# Editing a minibinder against TsaE

A tryptophan sits on a loop of TsaE, the tRNA threonylcarbamoyladenosine biosynthesis protein from Candidatus Uhrbacteria, with glutamates and an arginine close by. Our 93-residue minibinder starts with its second helix against this patch and its first strand paired with a target strand. Every structure and outcome here comes from a model's prediction, and none has been measured in the lab.

Target: MTFSTHTPEETKQLAVQLASSLQGGEILALEGDLGSGKTTFVQGLGEALGVKAYVRSPSFTLMNIYHTSHPTIHFLVHLDCYRLGPLCDLQGLELEEWLHRSDVIIVIEWPPHHLLNKNVSISIIFEMINAQTRNISLPLSP

Starting binder: GKSEERAKFIVNLVKKLLTEVVEKYGKKLSPYEVLKKFIKPVTKLMIEVGGELDINLQIALVEEEKDGKKRYRIVVEIEIDEKTYELEKEIEQ

Folding the sequences together gives this model.
């Protein structure tokens, strides 16, 4: 489904709604241009899972690992593949420990095409309509 | 306190892992491959210490130009109980 958001708070609220349906072990792929709301969405997800530290925009960051206070999802792993492009590969990054766990959510910004075909549980597409408005396509279940 | 002692211990372990990986692989592998050699053991550490401290880990591979040549650093920022520790190591090619 596609949702229109007009503020960062509305974008975060979509992430909170998605988080209520997460079981653990999901891999989320976030696609969209720079400034389209991807990192704001990750901030909302972190808040919903009980990440106590501020979720940062990774200007030259590849990976963030957060402990959470959520009762069943204990880790949030945030990857930004913008700089690595095709080199961003979950098996090639030696991330097998995360891929076998049911208490982790992996969120990938700027996923390369090869990741989209094999590992991703949920694809979220961000489209900047204008300065204030984003269209965000994700599988929300009422 | 015990919390502060544990935090310093974890920071020192991450620093040791980073140093060992870069020294062992830095002249043998590309910077991206060196980064991968670091990610695996630090992931195991984060899983092992999970739940006792509020630990957040940020890992970056930074490319910069110095004297006309590209240089690479692995930069690690560790946040434990709202305190931030920064570690970095240049990959000597």
């Amino acid at each position: 489904m596609t949702f229109s958001t007009h503020t960062p708070e509305e974008t975060k609220q979509l992430a909170v709604q998605l988080a209520s349906s997460l079981q653990g072990g999901e891999i989320l792929a976030l696609e969209g241009d720079l400034g389209s709301g991807k990192t704001t969405f990750v901030q909302g997800l972190g808040e919903a899972l009980g990440v106590k530290a501020y979720v940062r925009s990774p200007s030259f960051t590849l990976m963030n690992i957060y402990h959470t206070s959520h009762p069943t999802i204990h880790f949030l792993v945030h990857l930004d593949c913008y700089r690595l492009g095709p080199l961003c590969d979950l098996q090639g990054l030696e991330l097998e420990e995360w891929l076998h766990r049911s208490d982790v959510i992996i969120v990938i910004e700027w996923p390369p095409h090869h990741l989209l075909n094999k590992n991703v549980s949920i694809s979220i597409i961000f489209e900047m309509i204008n300065a204030q408005t984003r269209n965000i396509s994700l599988p929300l279940s009422p | 306190g015990k919390s502060e002692e544990r935090a310093k211990f974890i920071v020192n372990l991450v620093k040791k892992l980073l140093t060992e990986v870069v020294e062992k692989y830095g002249k043998k592998l590309s910077p991206y491959e060196v980064l991968k050699k670091f990610i695996k053991p630090v992931t195991k550490l984060m899983i092992e210490v999970g739940g006792e401290l509020d630990i957040n880990l940020q890992i970056a591979l930074v490319e910069e130009e110095k004297d006309g040549k590209k240089r690479y650093r692995i930069v690690v920022e560790i946040e434990i109980d709202e305190k931030t520790y920064e570690l970095e190591k240049e990959i000597e090619q």

Each round edits the working design, the best binder so far, and is compared with it. Edited positions always belong to the binder.

1. What does I55Q+L57I do to the paired strand? I55 and L57 make backbone hydrogen bonds with target H67 and I65, respectively, and L57 also leans on I65. Predicted affinity is lower, so both edits are dropped. These contacts survive, although binder Y32 slips off target L87. The cause may be a subtler matter of side-chain fit, and neither edit can be singled out.

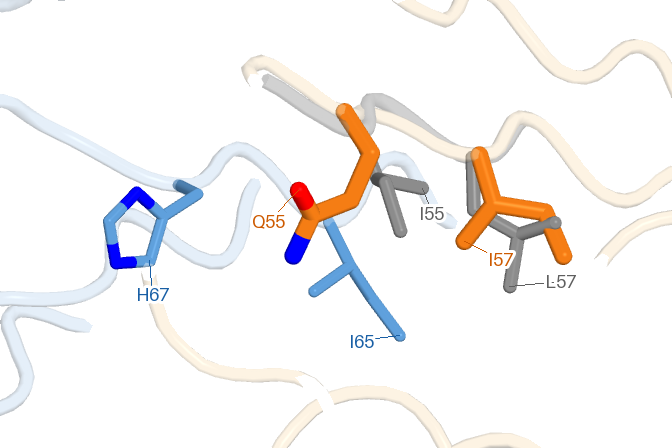
I55Q+L57I near target I65 and H67, with old side chains in gray, new ones in orange and target residues in blue. The close-ups each come from a single predicted structure, whose polar contacts are dashed; the text goes by what most predictions agree on, which may be fewer bonds.

2. How does N56Y fare on the same strand? N56 rests against target Y66. The edit is expected to reduce affinity and is set aside. The tyrosine keeps Y66 and also reaches target A53, so extra contact is no guarantee of improvement. The ring may be too bulky for this spot.

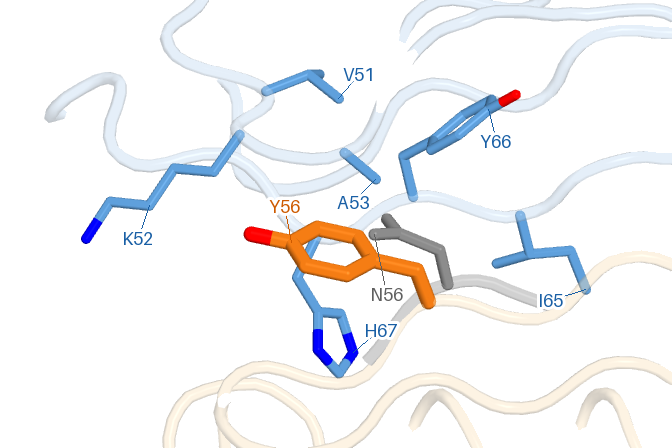
N56Y beside target A53 and Y66.

3. What comes of trimming two side chains with T43S+N56S? T43, on the second helix, touches target E97 and W98, while N56 touches Y66. The pair is predicted to be advantageous and joins the working design. Both serines keep those partners, and S43 adds a hydrogen bond to W98. Binder M46 now reaches W98 too, and binder K40 and I47 meet E97. Losing a methyl group may let the helix settle closer, but the two edits share the credit.

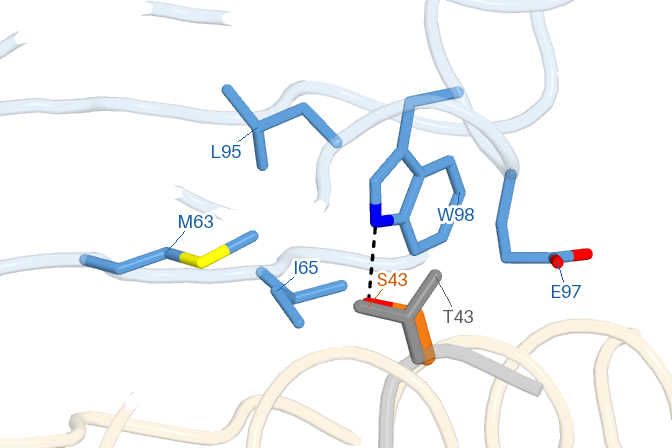
T43S near target E97 and W98.

4. Does A60R+E79D change anything? A60 only grazes target F60, T61 and L62, and E79, on the second strand, touches target A53. Predicted affinity hardly moves, and the working design stays. R60 lies against F60 and T61, while D79 forms a salt bridge with target R56. Perhaps the cost of ordering a long arginine and stripping water from the charges offsets these gains.

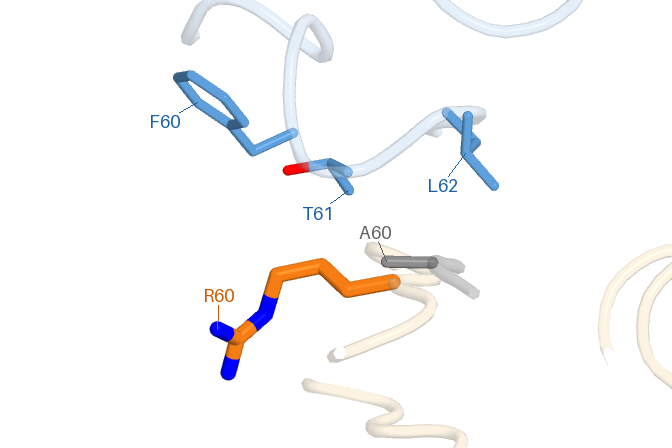
A60R beside target F60, T61 and L62.

5. What about L13E, in the first helix? L13 has no lasting contact with the target. The edit is predicted to be tolerated, without a gain that would carry it forward. The glutamate also stays clear of the target, which probably explains the result, despite small contact shifts around target H67 and W98.

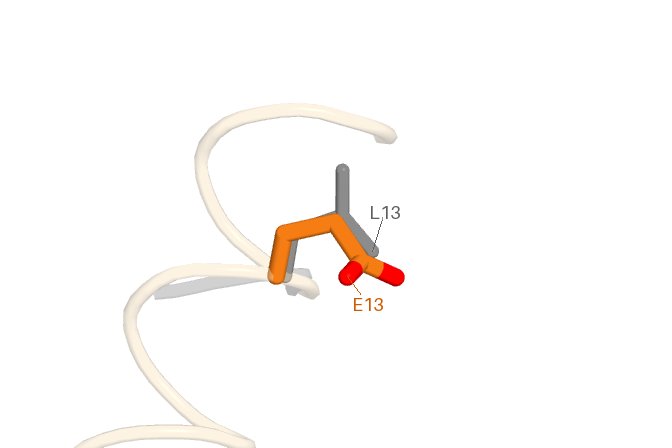
L13E, with no target residue near enough to draw.

6. Does the length of an acid matter in E77D? E77 forms a salt bridge with target R56. By the model, the variant is about as likely to bind, and E77 stays. Aspartate makes the same bridge, suggesting that either length can deliver the charge.

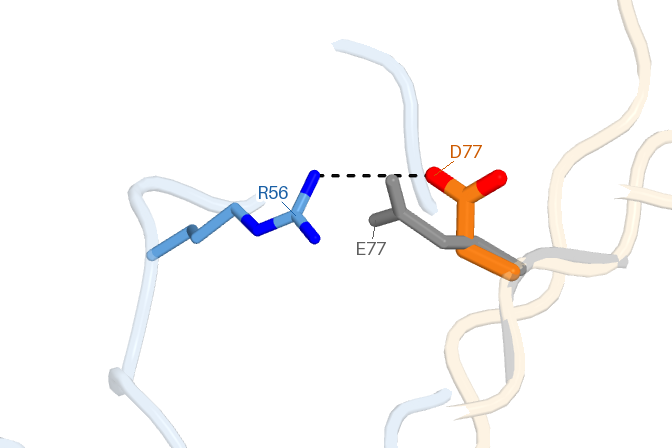
E77D beside target R56.

7. What follows from I59V+E79K? I59 hydrogen-bonds through its backbone to target L62 and M63, and E79 touches A53. The expected affinity is essentially unchanged, so neither edit is kept. Valine preserves the bonds, as suits another strand-friendly residue, while K79 only brushes A53. Even a reversed charge seems acceptable at 79.

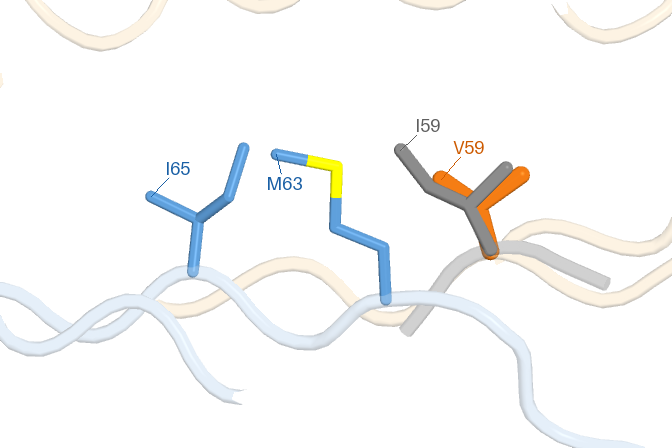
I59V near target M63 and I65.

8. How does the interface respond to I47F+L53V? I47 nestles against target E97, W98 and R101, while L53, in a loop, skims target H67. This variant is less likely to bind, by the model, and is discarded. Both new residues keep the same neighbors, but binder K40 and S43 lose touch with E97. The rigid ring may nudge the helix away, though L53V could also contribute.

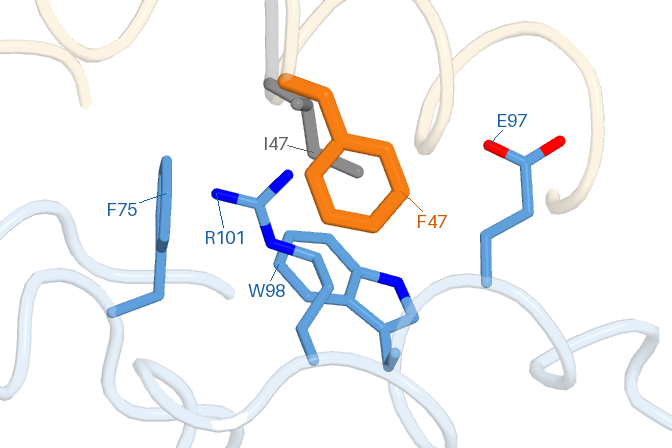
I47F among target F75, E97, W98 and R101.

9. What happens when both serines change, in S43N+S56A? S43 touches target E97 and hydrogen-bonds to W98, and S56 rests on Y66. The model predicts much the same affinity, so the serines remain. N43 keeps the W98 bond and trades E97 for a hydrogen bond to the backbone of target E94, while A56 still meets Y66. A compact polar residue seems sufficient at 43, and 56 appears not to need its hydroxyl.

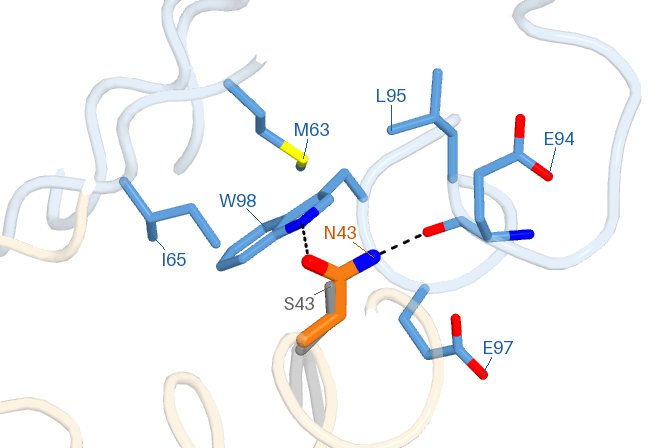
S43N near target E94, E97 and W98.

10. What does a charge do in M46D? M46 lies against target I65 and W98. The edit is predicted to be severely damaging and is rejected. The model can no longer place the binder with confidence, so new contacts cannot be read. A likely reason is that aspartate would give up its water beside greasy side chains, with no partner for its charge.

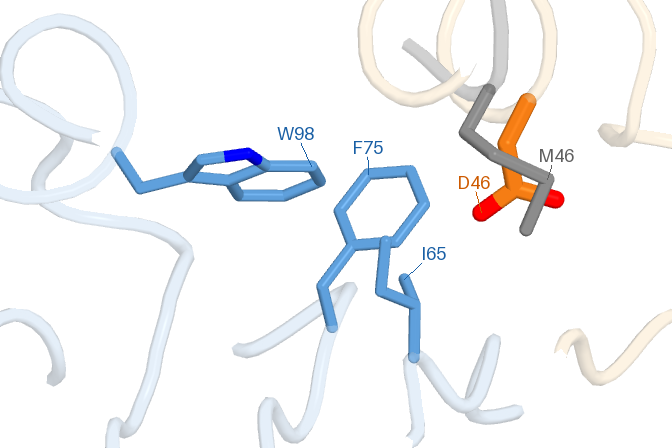
M46D with target I65, F75 and W98.

11. And what of S3I+M46A? S3, in the first helix, makes no regular target contact, while M46 again starts against I65 and W98. The pair is predicted to be tolerated, with no advantage, and is not adopted. I3 stays away from the target, and A46 only just reaches target I65 and F75. Methionine's bulk thus looks dispensable, suggesting that aspartate's trouble comes from its charge.

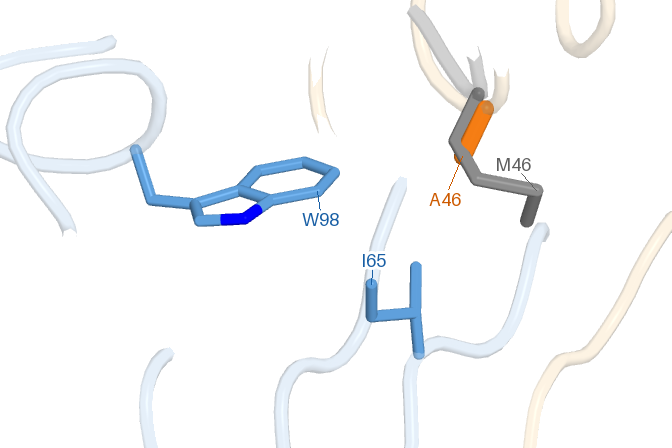
M46A near target I65 and W98.

12. Where does K36A+Q58Y lead? K36, on the second helix, touches target G92 and E94, and Q58, on the paired strand, touches target N64. The combination is expected to enhance affinity and becomes part of the working design. A36 meets target L93, and binder K37 forms a salt bridge with E94. Y58 spreads across target R56, N64 and Y66 and hydrogen-bonds to the backbone of Y54. A broad ring with a polar tip plausibly suits that mixed surface, though K36A may contribute too.

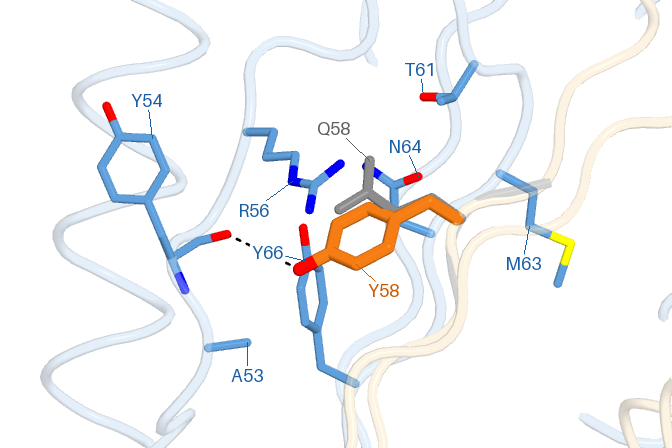
Q58Y among target Y54, R56, N64 and Y66.

13. How does S43Q compare with serine? S43 contacts target E97 and W98, with a hydrogen bond to the latter. Predicted affinity is lower, and serine stays. Glutamine makes the hydrogen bonds that asparagine made and also reaches target M63, but the binder loses the contacts of A36 with L93, K37 with E94 and M46 with W98. The extra length probably disturbs how the helix sits.

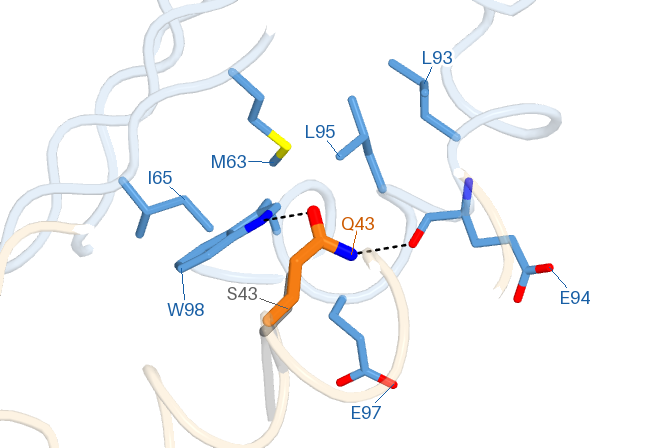
S43Q near target M63, E94 and W98.

14. What is the effect of Y58V+E79Q? Y58 covers target R56, N64 and Y66 and bonds to Y54, while E79 touches A53. The edits are expected to reduce affinity and are left behind. V58 touches R56, T61 and N64 but loses Y66 and the hydrogen bond, and Q79 still meets A53. Since earlier pairs that changed 79 made little difference, the missing tyrosine is the likelier cause.

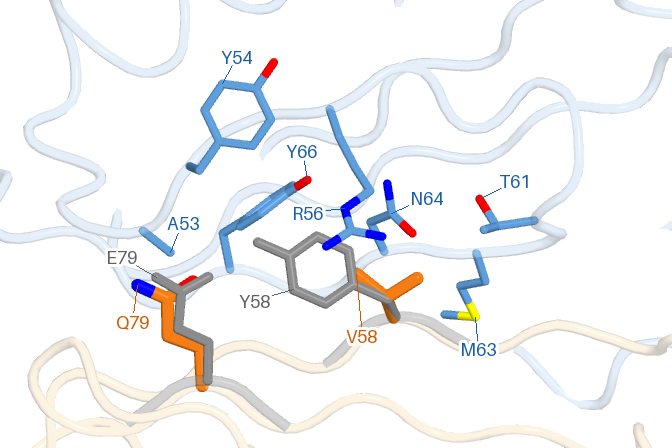
Y58V+E79Q near target A53, Y54, R56, N64 and Y66.

15. What do two charges bring in S43E+L57R? S43 sits by target E97 and W98, and L57 pairs with and leans on I65. By the model, this variant is far less likely to bind, and it goes no further. The binder shifts, with R57 pairing with target H67 instead of I65, and E43 moving to target F75. Glutamate may be repelled by E97, and arginine may be a poor partner for hydrophobic I65. Either could drive the move.

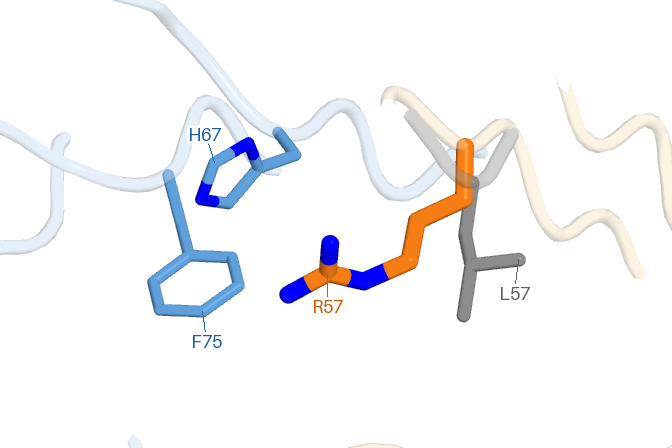
L57R near target H67 and F75, with the old binder laid onto the new pose.

16. How does I39D+I47E play out along the helix? I39 rests on target M63, and I47 on E97, W98 and R101. Predicted affinity is far lower, so both isoleucines stay. No trustworthy placement of the binder emerges. Both edits swap a hydrophobic side chain for an acid facing an already acidic loop, a plausible cause, though their separate effects are unknown.

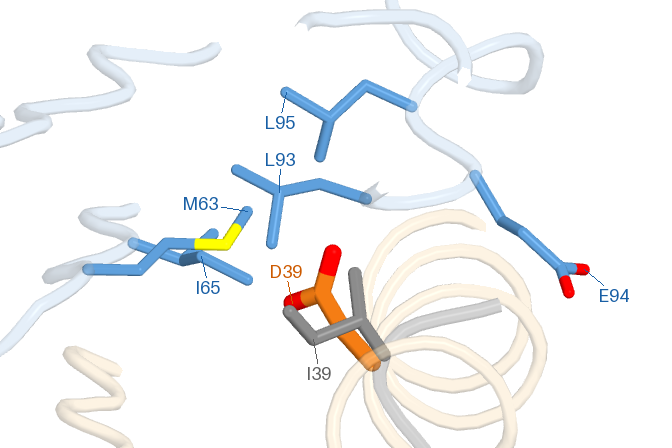
I39D near target M63, L93 and E94, with the variant laid onto the earlier design's pose.

17. What does an aromatic ring do in S43W? S43 touches target E97 and hydrogen-bonds to W98. The edit is predicted to be damaging and is not kept. The new ring reaches target I65, F75, L95, W98, R101 and V104, but the hydrogen bond disappears. Binder K44 and I47 also lose E97, and M46 loses W98. As with glutamine, a large residue seems to gain contacts at its neighbors' expense.

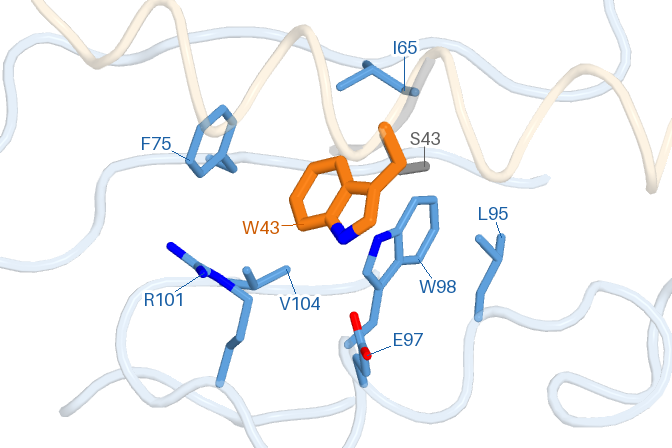
S43W among target I65, F75, L95, W98, R101 and V104.

18. What happens with A60G? A60 now touches target T61. The edit is expected to enhance affinity and enters the working design. Glycine itself makes only glancing contact with target F60, T61 and L62, but binder Y32 gains L62, and binder V75 and E77 gain F60. Since arginine was tolerated here, simple crowding is an incomplete explanation. Glycine's backbone freedom may let the surroundings fit more closely.

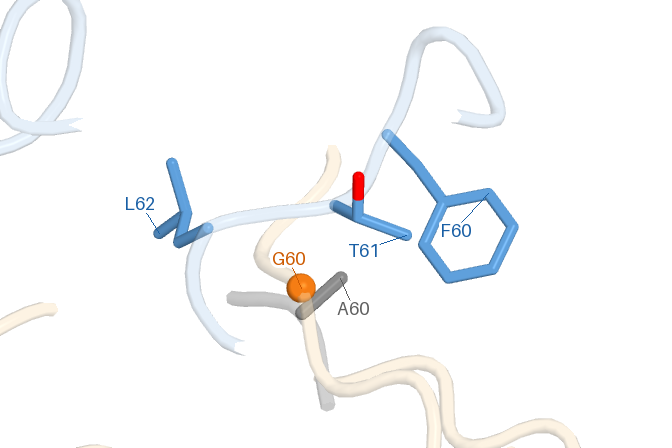
A60G beside target F60, T61 and L62.

The best design overall carries K36A+T43S+N56S+Q58Y+A60G. Its predicted affinity is far higher than that of the starting binder, and its interface is modelled with confidence.

Final binder: GKSEERAKFIVNLVKKLLTEVVEKYGKKLSPYEVLAKFIKPVSKLMIEVGGELDISLYIGLVEEEKDGKKRYRIVVEIEIDEKTYELEKEIEQ

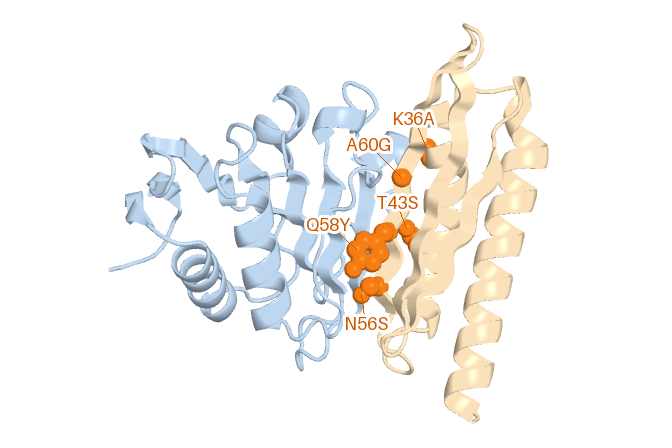
The final complex, with the target in pale blue, the binder in pale orange and side chains that differ from the start as orange spheres.

So what does TsaE want from a binder? The predictions favor a strand whose positions 55, 57 and 59 pair through the backbone with target H67, I65, M63 and L62. Along it, they favor a small residue at 56, leucine at 57, tyrosine at 58 and glycine at 60. An acid of either length at 77 meets target R56, while 79 appears permissive.

On the helix, the favored design sets Y32 and A36 against the target's leucines, I39 against M63 and I47 against W98 and R101. Position 43 does best with a compact hydrogen-bonding partner for W98, serine or possibly asparagine, and 46 accepts methionine or alanine.

The predictions argue against long or bulky residues at 43, tyrosine at 56 and aspartate at 46. They also disfavor charges at 39, 43, 47 and 57 and phenylalanine at 47, though those edits appear only in pairs. Throughout, a side chain that leaves its neighbors well seated tends to fare better than one that merely touches more of the target.